Designing a minibinder against a Zavarzinia DUF304 protein

The surface this binder covers is a patch of strands and loops on a DUF304 domain-containing protein from Zavarzinia, where hydrophobic side chains lie among polar groups and arginines. The binder is a helical protein of 72 residues. Every structure and binding effect described here is computed, not measured.

Target sequence: MSFHPLATFSGIKGVPLLALTRNSLNPLLSVEGDQVEIRVFRRLRLGIADLARVTTSRAIGQLVTLVPKAGFRSFSANFADRGEAVRLLCTLDGLGAPLDDKARRLIAGQA

Starting binder: DDFIDEMIDFYEEAKEFLGGSKEENKSSLKQLKAAKKYLKRKTKNDPNDPKTKKALKDFSDLIEEYEKLIAQ

Structure prediction before any mutation:
């Protein structure tokens, strides 16, 4: 299942993310089986079981942030289409990803 | 063993965003400063490692570049 964010990028865990509206590196996000594939600089593959938290926030678009259990980085996708962000969150929820309260409220509001 | 390589990947990403909007550059600058502090903290016990020294210099140079763009 493929998604078309405006931008994909990494951040430092615990540092607030601010508006990023573009990525020169051909943003990519897909969900296949129990894996999320995201292209930031390089293609990265994250297992659903390896996520500590999935959250969302309103920025210039709708941000979806994946926080792995290990490492110092978080990985984010910024969506122009809020509905696509909701579809991604619903897909991840169906696979057992650890959506936080913000992410759960967003998908509940679109139900 | 991949910590410095992850830091370099973050640096390369921030370099790709160079020259964006003023608000995007301010956001990238905040992240770069946090990343540099994190790198210094995690490498405190081996500050003379050549890979670490190069990464710290690269981050410092990119931070200056962003500050210059934002000041325009």
């Amino acid at each position: 299942m493929s998604f078309h964010p405006l931008a994909t990028f990494s951040g430092i865990k615990g540092v607030p993310l601010l508006a990023l509206t573009r990525n020169s590196l051909n943003p990519l996000l897909s969900v296949e089986g129990d894996q999320v594939e995201i292209r930031v600089f390089r293609r990265l593959r994250l297992g659903i079981a390896d996520l500590a938290r999935v959250t969302t926030s309103r920025a210039i678009g709708q941000l979806v942030t994946l926080v792995p259990k290990a490492g110092f980085r978080s990985f984010s996708a910024n969506f122009a289409d809020r509905g696509e962000a909701v579809r991604l969150l619903c897909t991840l929820d169906g696979l057992g990803a650890p959506l936080d309260d913000k992410a759960r409220r967003l998908i509940a509001g679109q139900a | 063993d991949d910590f410095i390589d992850e830091m370099i990947d973050f640096y390369e990403e921030a370099k790709e965003f160079l020259g964006g909007s003023k608000e995007e550059n301010k956001s990238s600058l905040k992240q770069l400063k946090a990343a540099k502090k994190y790198l210094k903290r995690k490498t405190k016990n081996d500050p003379n490692d050549p890979k670490t020294k190069k990464a710290l210099k690269d981050f410092s140079d990119l931070i200056e570049e962003y500050e210059k763009l934002i000041a325009q």

Mutations are always in the binder. Each candidate is built on the best design so far and compared with it.

What does p.Ala34Met + p.Ala35Ser do to the starting design? It ranks lower. In helix 2, Ala34 rests against target Val15 and Ala35 against target Ile12. Extra bulk or a hydroxyl may suit this hydrophobic spot poorly, but the candidate cannot be placed reliably, and neither mutation can be singled out.

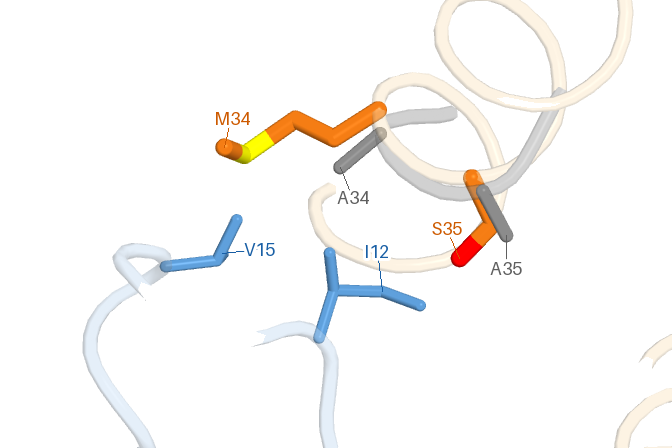
p.Ala34Met + p.Ala35Ser overlaid on the earlier pose near target Ile12 and Val15, with old side chains gray, new ones orange and target residues blue. These views use one predicted model apiece and draw its polar contacts as dashes; only those that persist from model to model count as bonds in the text.

How does p.Glu24Gln fare in helix 2? It is predicted to be harmless, and the starting design stays. Glu24 hydrogen-bonds to target Thr21 and forms a salt bridge with target Arg22. Neutral Gln retains only the packing against target Leu20, which suggests those polar links are dispensable.

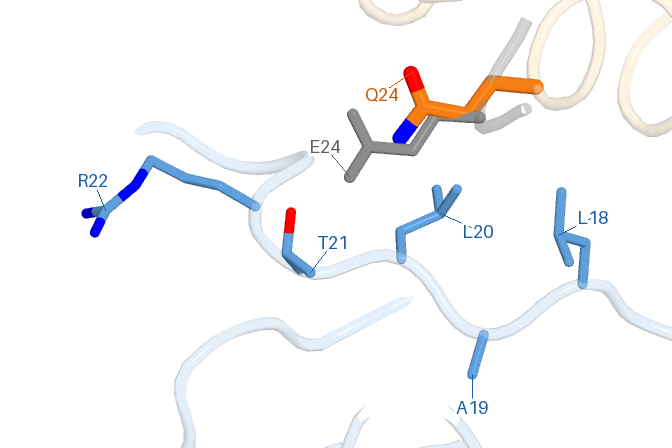
p.Glu24Gln near target Leu20, Thr21 and Arg22.

What comes of p.Glu6Asn + p.Ala34Ser? This is a poorer predicted binder. Glu6, in helix 1, lies against target Phe72, and Ala34 against target Val15. Shortening the first or making the second polar could weaken that packing, but the model gives no dependable pose to show which matters.

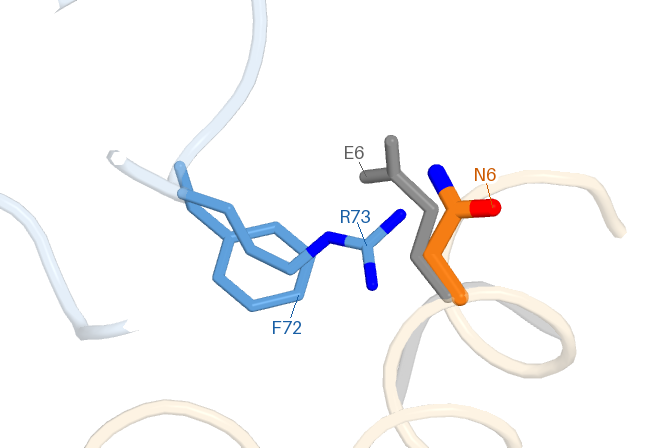
p.Glu6Asn overlaid on the earlier pose near target Phe72 and Arg73.

What about p.Tyr38Leu in helix 2? It ranks higher and becomes the best design so far. Leu packs against target Phe72, as Tyr did. The binder's Phe10 now reaches that ring too, and its Glu6 gains hydrogen bonds to the backbone of target Phe72 and Arg73. The smaller hydrophobic side chain may let helix 1 settle closer.

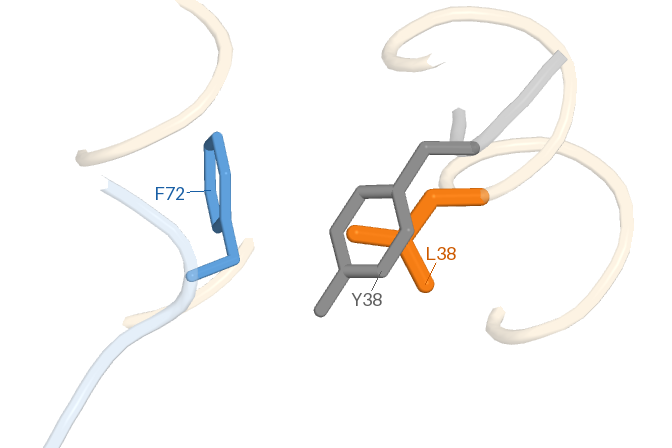
p.Tyr38Leu beside target Phe72.

What is the effect of p.Glu6Val? It is predicted to be severely damaging. Glu6 now lies along target Gly71, Phe72 and Arg73, adding a salt bridge with Arg73 to its backbone hydrogen bonds. Short, branched Val probably lacks the reach for this site, although no trustworthy pose emerges to confirm it.

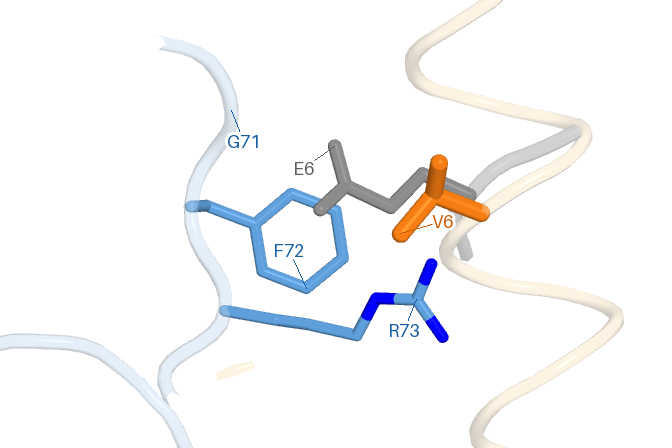
p.Glu6Val overlaid on the earlier pose near target Gly71, Phe72 and Arg73.

Where does p.Met7Gln + p.Glu23Arg land? It is inferior by the score. Position 7, in helix 1, still packs against target Phe72, and position 23, in helix 2, still only grazes target Leu18. The contacts leave the drop unexplained, though an amide may be a poorer neighbor for the ring than Met.

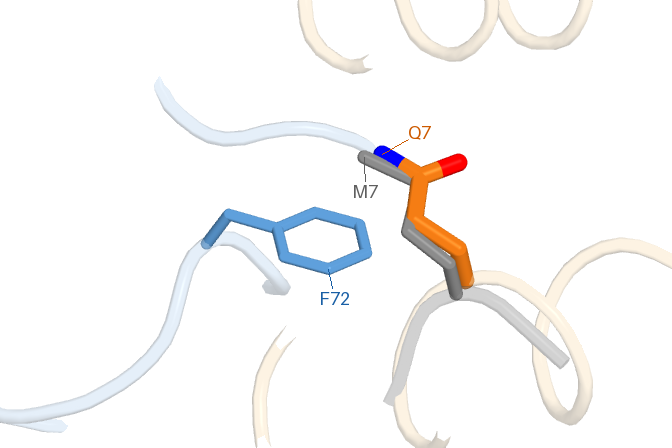
p.Met7Gln beside target Phe72.

What happens with p.Ser27Asn + p.Lys30Ile in helix 2? The pair is predicted to be helpful and is carried forward. Ser27 simply packs against target Leu18, whereas Asn also hydrogen-bonds to its backbone and touches target Leu20. Position 30 shifts from target Val15 to Leu18, giving that leucine a fully hydrophobic partner. Either mutation could account for the gain.

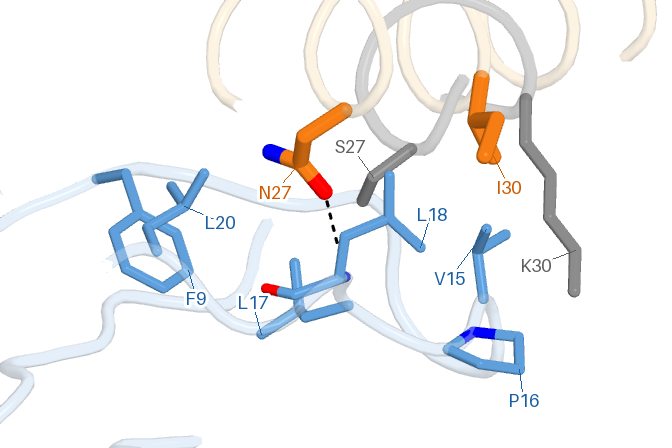
p.Ser27Asn + p.Lys30Ile near target Val15, Leu18 and Leu20.

How does p.Ile30Gln compare? It ranks lower. Gln leaves target Leu18 for Val15, and the binder's Ala34 loses touch with target Ile12. A new salt bridge between binder Glu13 and target Arg73 evidently does not compensate, so hydrophobic contact with Leu18 seems to count.

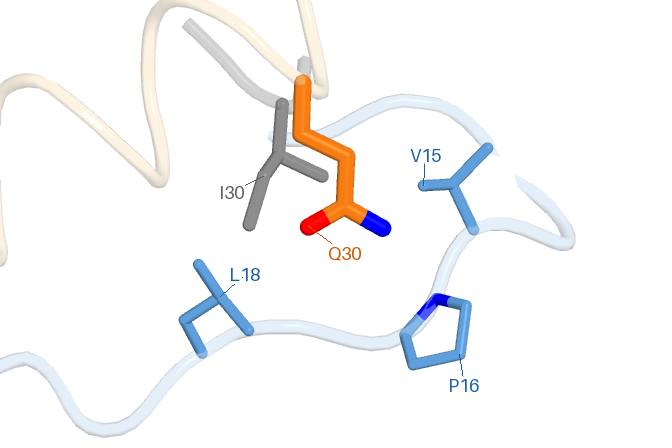
p.Ile30Gln near target Val15, Pro16 and Leu18.

And p.Asp9Asn + p.Ile30Val? Together they are predicted to be harmful. Position 9, in helix 1, only brushes target Arg73 before and after. Val30 loses target Leu18 and scarcely meets Val15, while binder Gln31 also slips off Val15. Val may be too short, but the lost charge at position 9 could contribute.

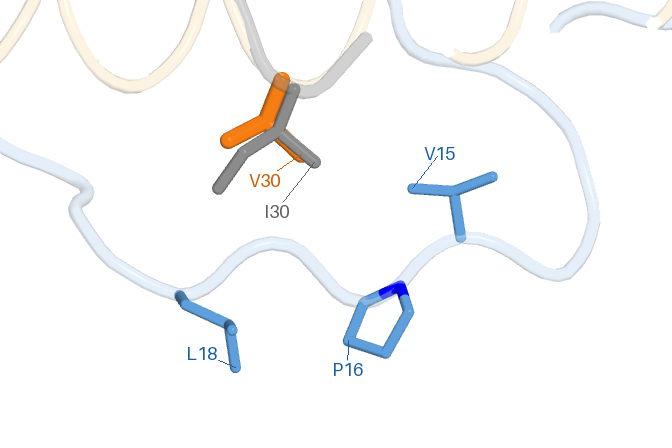
p.Ile30Val near target Val15, Pro16 and Leu18.

What does p.Ala35Ile bring? It gives a much poorer predicted binder. Ala35 sits against target Ile12, and with Ile in its place no convincing pose is found. The likely reason is that a bulky, branched side chain has no room here, even when it is hydrophobic.

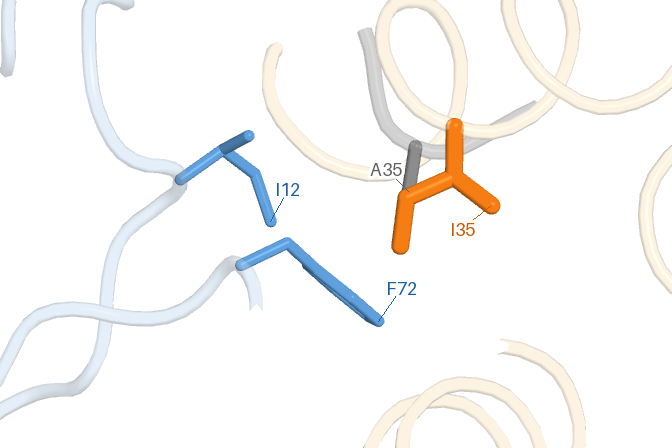
p.Ala35Ile near target Ile12 and Phe72.

How does helix 1 respond to p.Ala14Gln + p.Glu16Met? The candidate is superior by the score and becomes the best design so far. Ala14 has no lasting target contact, but Gln reaches target Ser10, hydrogen-bonding to its side chain and backbone. Met16 keeps the contact Glu had with target Phe41 and adds Val40. Nearby, binder Glu13 gains a salt bridge with target Arg73, while binder Glu12 loses its own with Arg42. Both new side chains suit their neighbors, and their effects cannot be separated here.

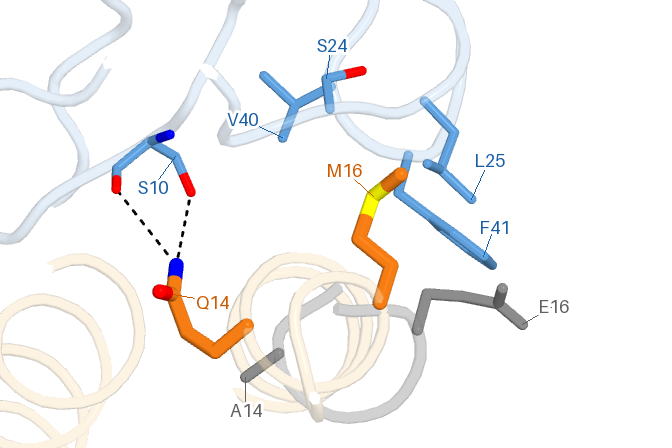
p.Ala14Gln + p.Glu16Met near target Ser10, Val40 and Phe41.

What follows from p.Ile8Ala in helix 1? It is predicted to be advantageous and is kept. Neither residue makes a steady contact with the target, so the interface offers no explanation. Alanine's strong preference for helices is one possibility.

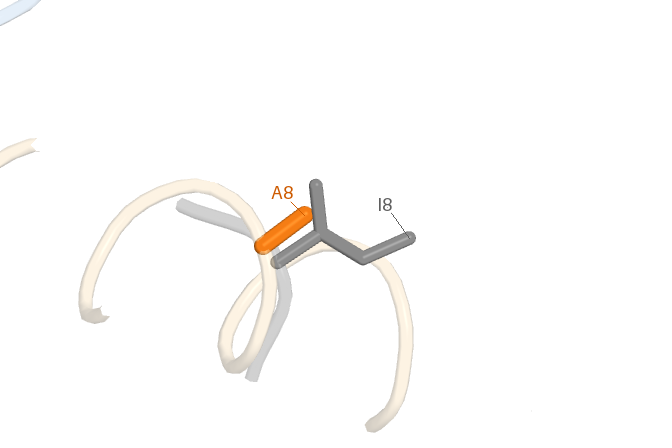
p.Ile8Ala, with no target residue close enough to be drawn.

What about p.Glu12Asp + p.Lys26Glu? The ranking is about the same, and the pair is not adopted. In helix 1, Asp12 keeps the packing against target Phe41 and adds a salt bridge with target Arg42. In helix 2, Glu26 skims target Leu18, where Lys had no regular contact. An extra charge pair does not necessarily improve the prediction.

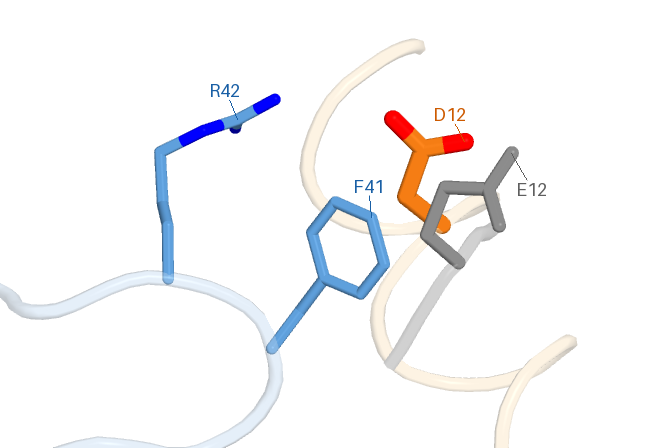
p.Glu12Asp near target Phe41 and Arg42.

How does p.Phe17Ala turn out in helix 1? It is predicted to be tolerated, though it is not kept. Phe17 packs against target Phe9, Leu20 and Ser24, and Ala gives up all of this. Binder Glu24 gains hydrogen bonds to target Thr21, which may offset the loss, or the ring may simply contribute little.

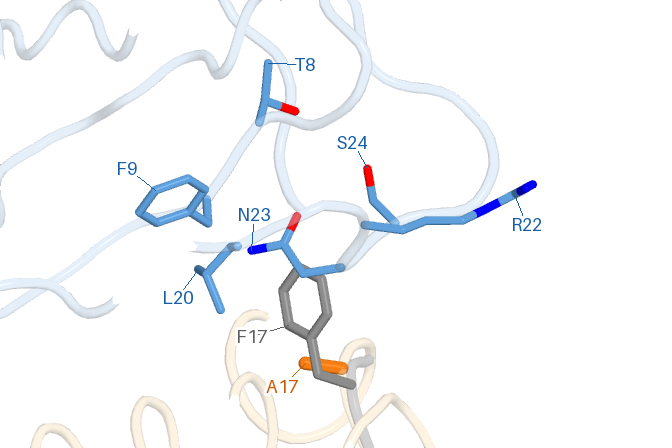
p.Phe17Ala near target Phe9, Leu20 and Ser24.

What does p.Phe10Lys do in the same helix? It ranks lower. Phe10 spans target Ser10, Gly11, Ile12, Phe72 and Arg73, whereas Lys reaches only Ile12 and Phe72. Binder Gln14 also loses its hydrogen bonds to target Ser10. A broad ring seems to fill this site, and support its neighbors, better than a narrow charged chain.

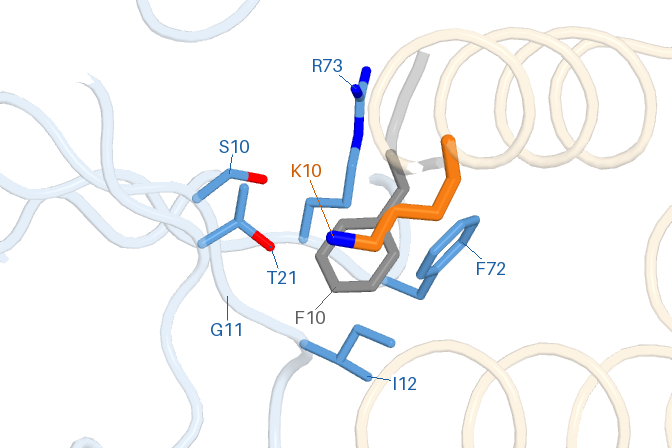
p.Phe10Lys near target Ser10, Gly11, Ile12, Phe72 and Arg73.

What is the result of p.Glu6Ala? It is far inferior by the score. Ala still touches target Phe72 and Arg73 but makes neither the backbone hydrogen bonds nor the salt bridge. The binder's Met7 and Phe10 both come off Phe72, and its Asp9 switches from target Arg42 to Arg73. A long side chain at position 6 may help hold this end of the helix in place.

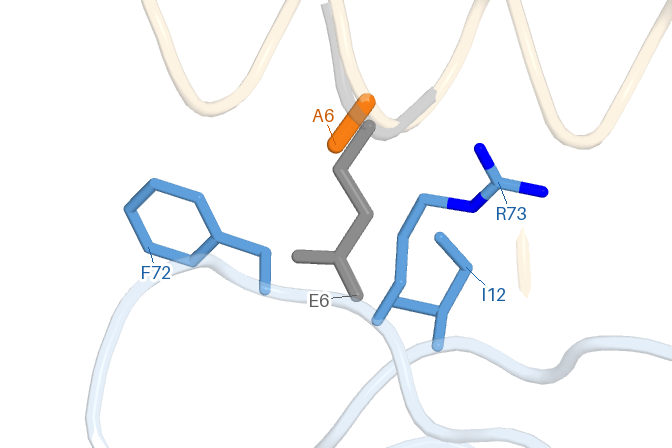
p.Glu6Ala near target Ile12, Phe72 and Arg73, with the old binder overlaid on the new pose.

Where does p.Glu24Asn + p.Thr52Val fall? It ranks about level and is set aside. Asn24 stays against target Leu20 and trades the contacts with target Arg22 for hydrogen bonds to Thr21, apparently an even exchange. Position 52, in helix 3, has no persistent target contact with either residue.

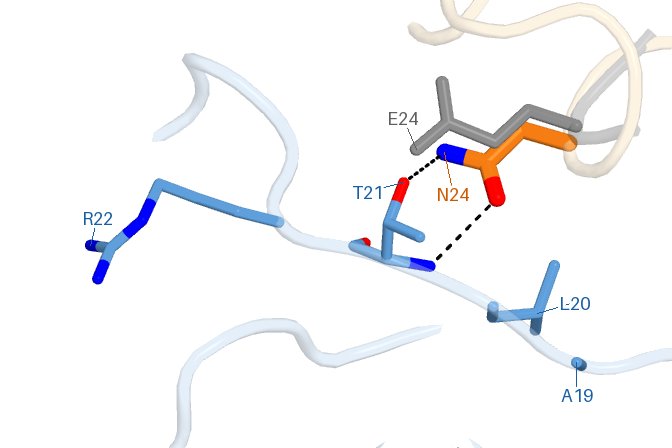
p.Glu24Asn near target Leu20, Thr21 and Arg22.

How does p.Met16Glu + p.Asn27Ser fare? Restoring these starting residues is predicted to be harmless, and the best design so far stands. Glu16 keeps target Phe41 but loses Val40, while Ser27 now makes the same backbone hydrogen bond to target Leu18 as Asn. This suggests that the earlier paired gains owe more to binder Gln14 and Ile30.

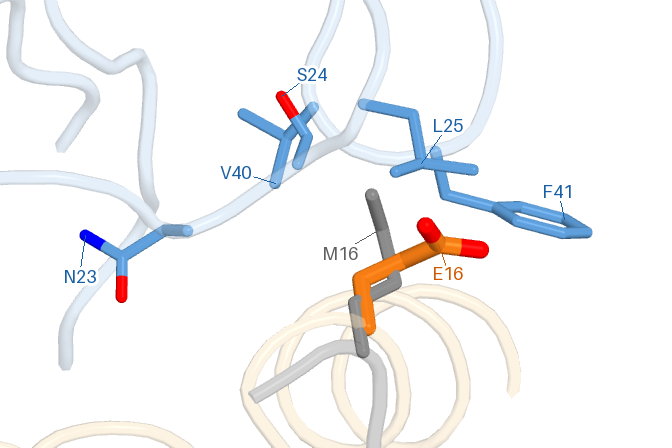
p.Met16Glu near target Val40 and Phe41.

What comes of p.Glu6Lys + p.Glu24Asp? The pair is predicted to be tolerated, with no gain to carry forward. Lys6 packs against target Phe72 but lacks the hydrogen bonds and salt bridge of Glu. Asp24 stays on target Leu20 and bonds to the backbone of Thr21 as well as Arg22. Unless Asp24 masks a loss, length may matter more than negative charge at position 6.

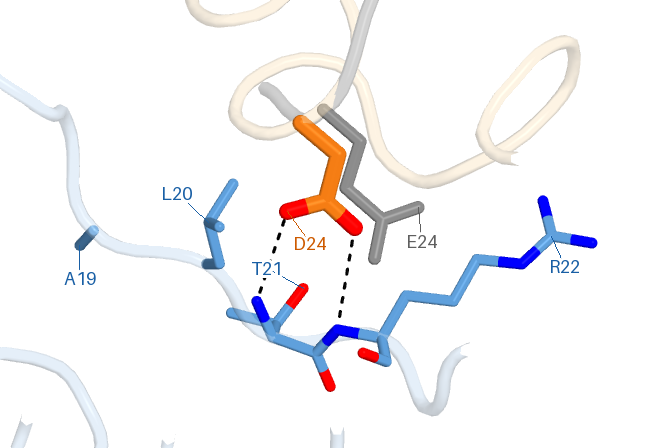
p.Glu24Asp near target Leu20, Thr21 and Arg22.

The best design overall carries p.Ile8Ala + p.Ala14Gln + p.Glu16Met + p.Ser27Asn + p.Lys30Ile + p.Tyr38Leu. It is a far better predicted binder than the starting design, and its interface is modelled with confidence.

Final binder: DDFIDEMADFYEEQKMFLGGSKEENKNSLIQLKAAKKLLKRKTKNDPNDPKTKKALKDFSDLIEEYEKLIAQ

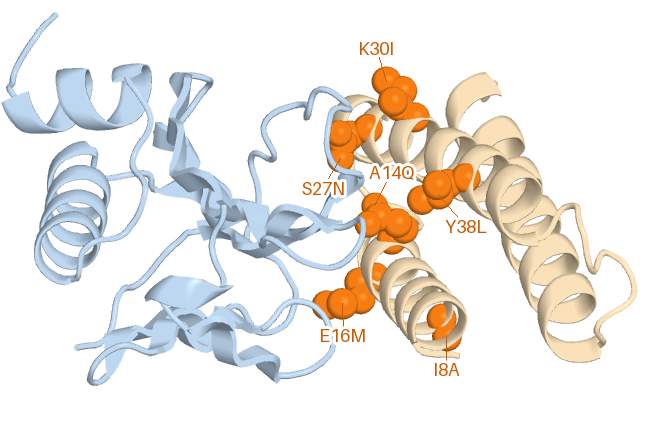
The final complex, with the target pale blue, the binder pale orange and side chains that differ from the start as orange spheres.

What does this target want from a binder? The predictions favor hydrophobic side chains around target Phe72, supplied by binder Phe3, Met7, Phe10 and Leu38, with a broad ring at 10 and Leu over Tyr at 38. They favor a long side chain at binder position 6, where Glu engages target Phe72 and Arg73 and Lys is tolerated in one pairing. Binder Gln14 and Glu13 provide hydrogen bonds to target Ser10, and Gln31, never varied, bonds to the backbone of target Ile12 and Pro16. Ile is preferred at binder position 30, although its contact with target Leu18 is not a steady feature of the final model. Ala is favored at 8, and remains the safest choice at 34 and 35.

Binder positions 12, 16, 17, 24 and 27 appear more forgiving. The predictions argue most strongly against Ala or Val at 6 and Ile at 35, and also against Lys at 10 and Gln at 30.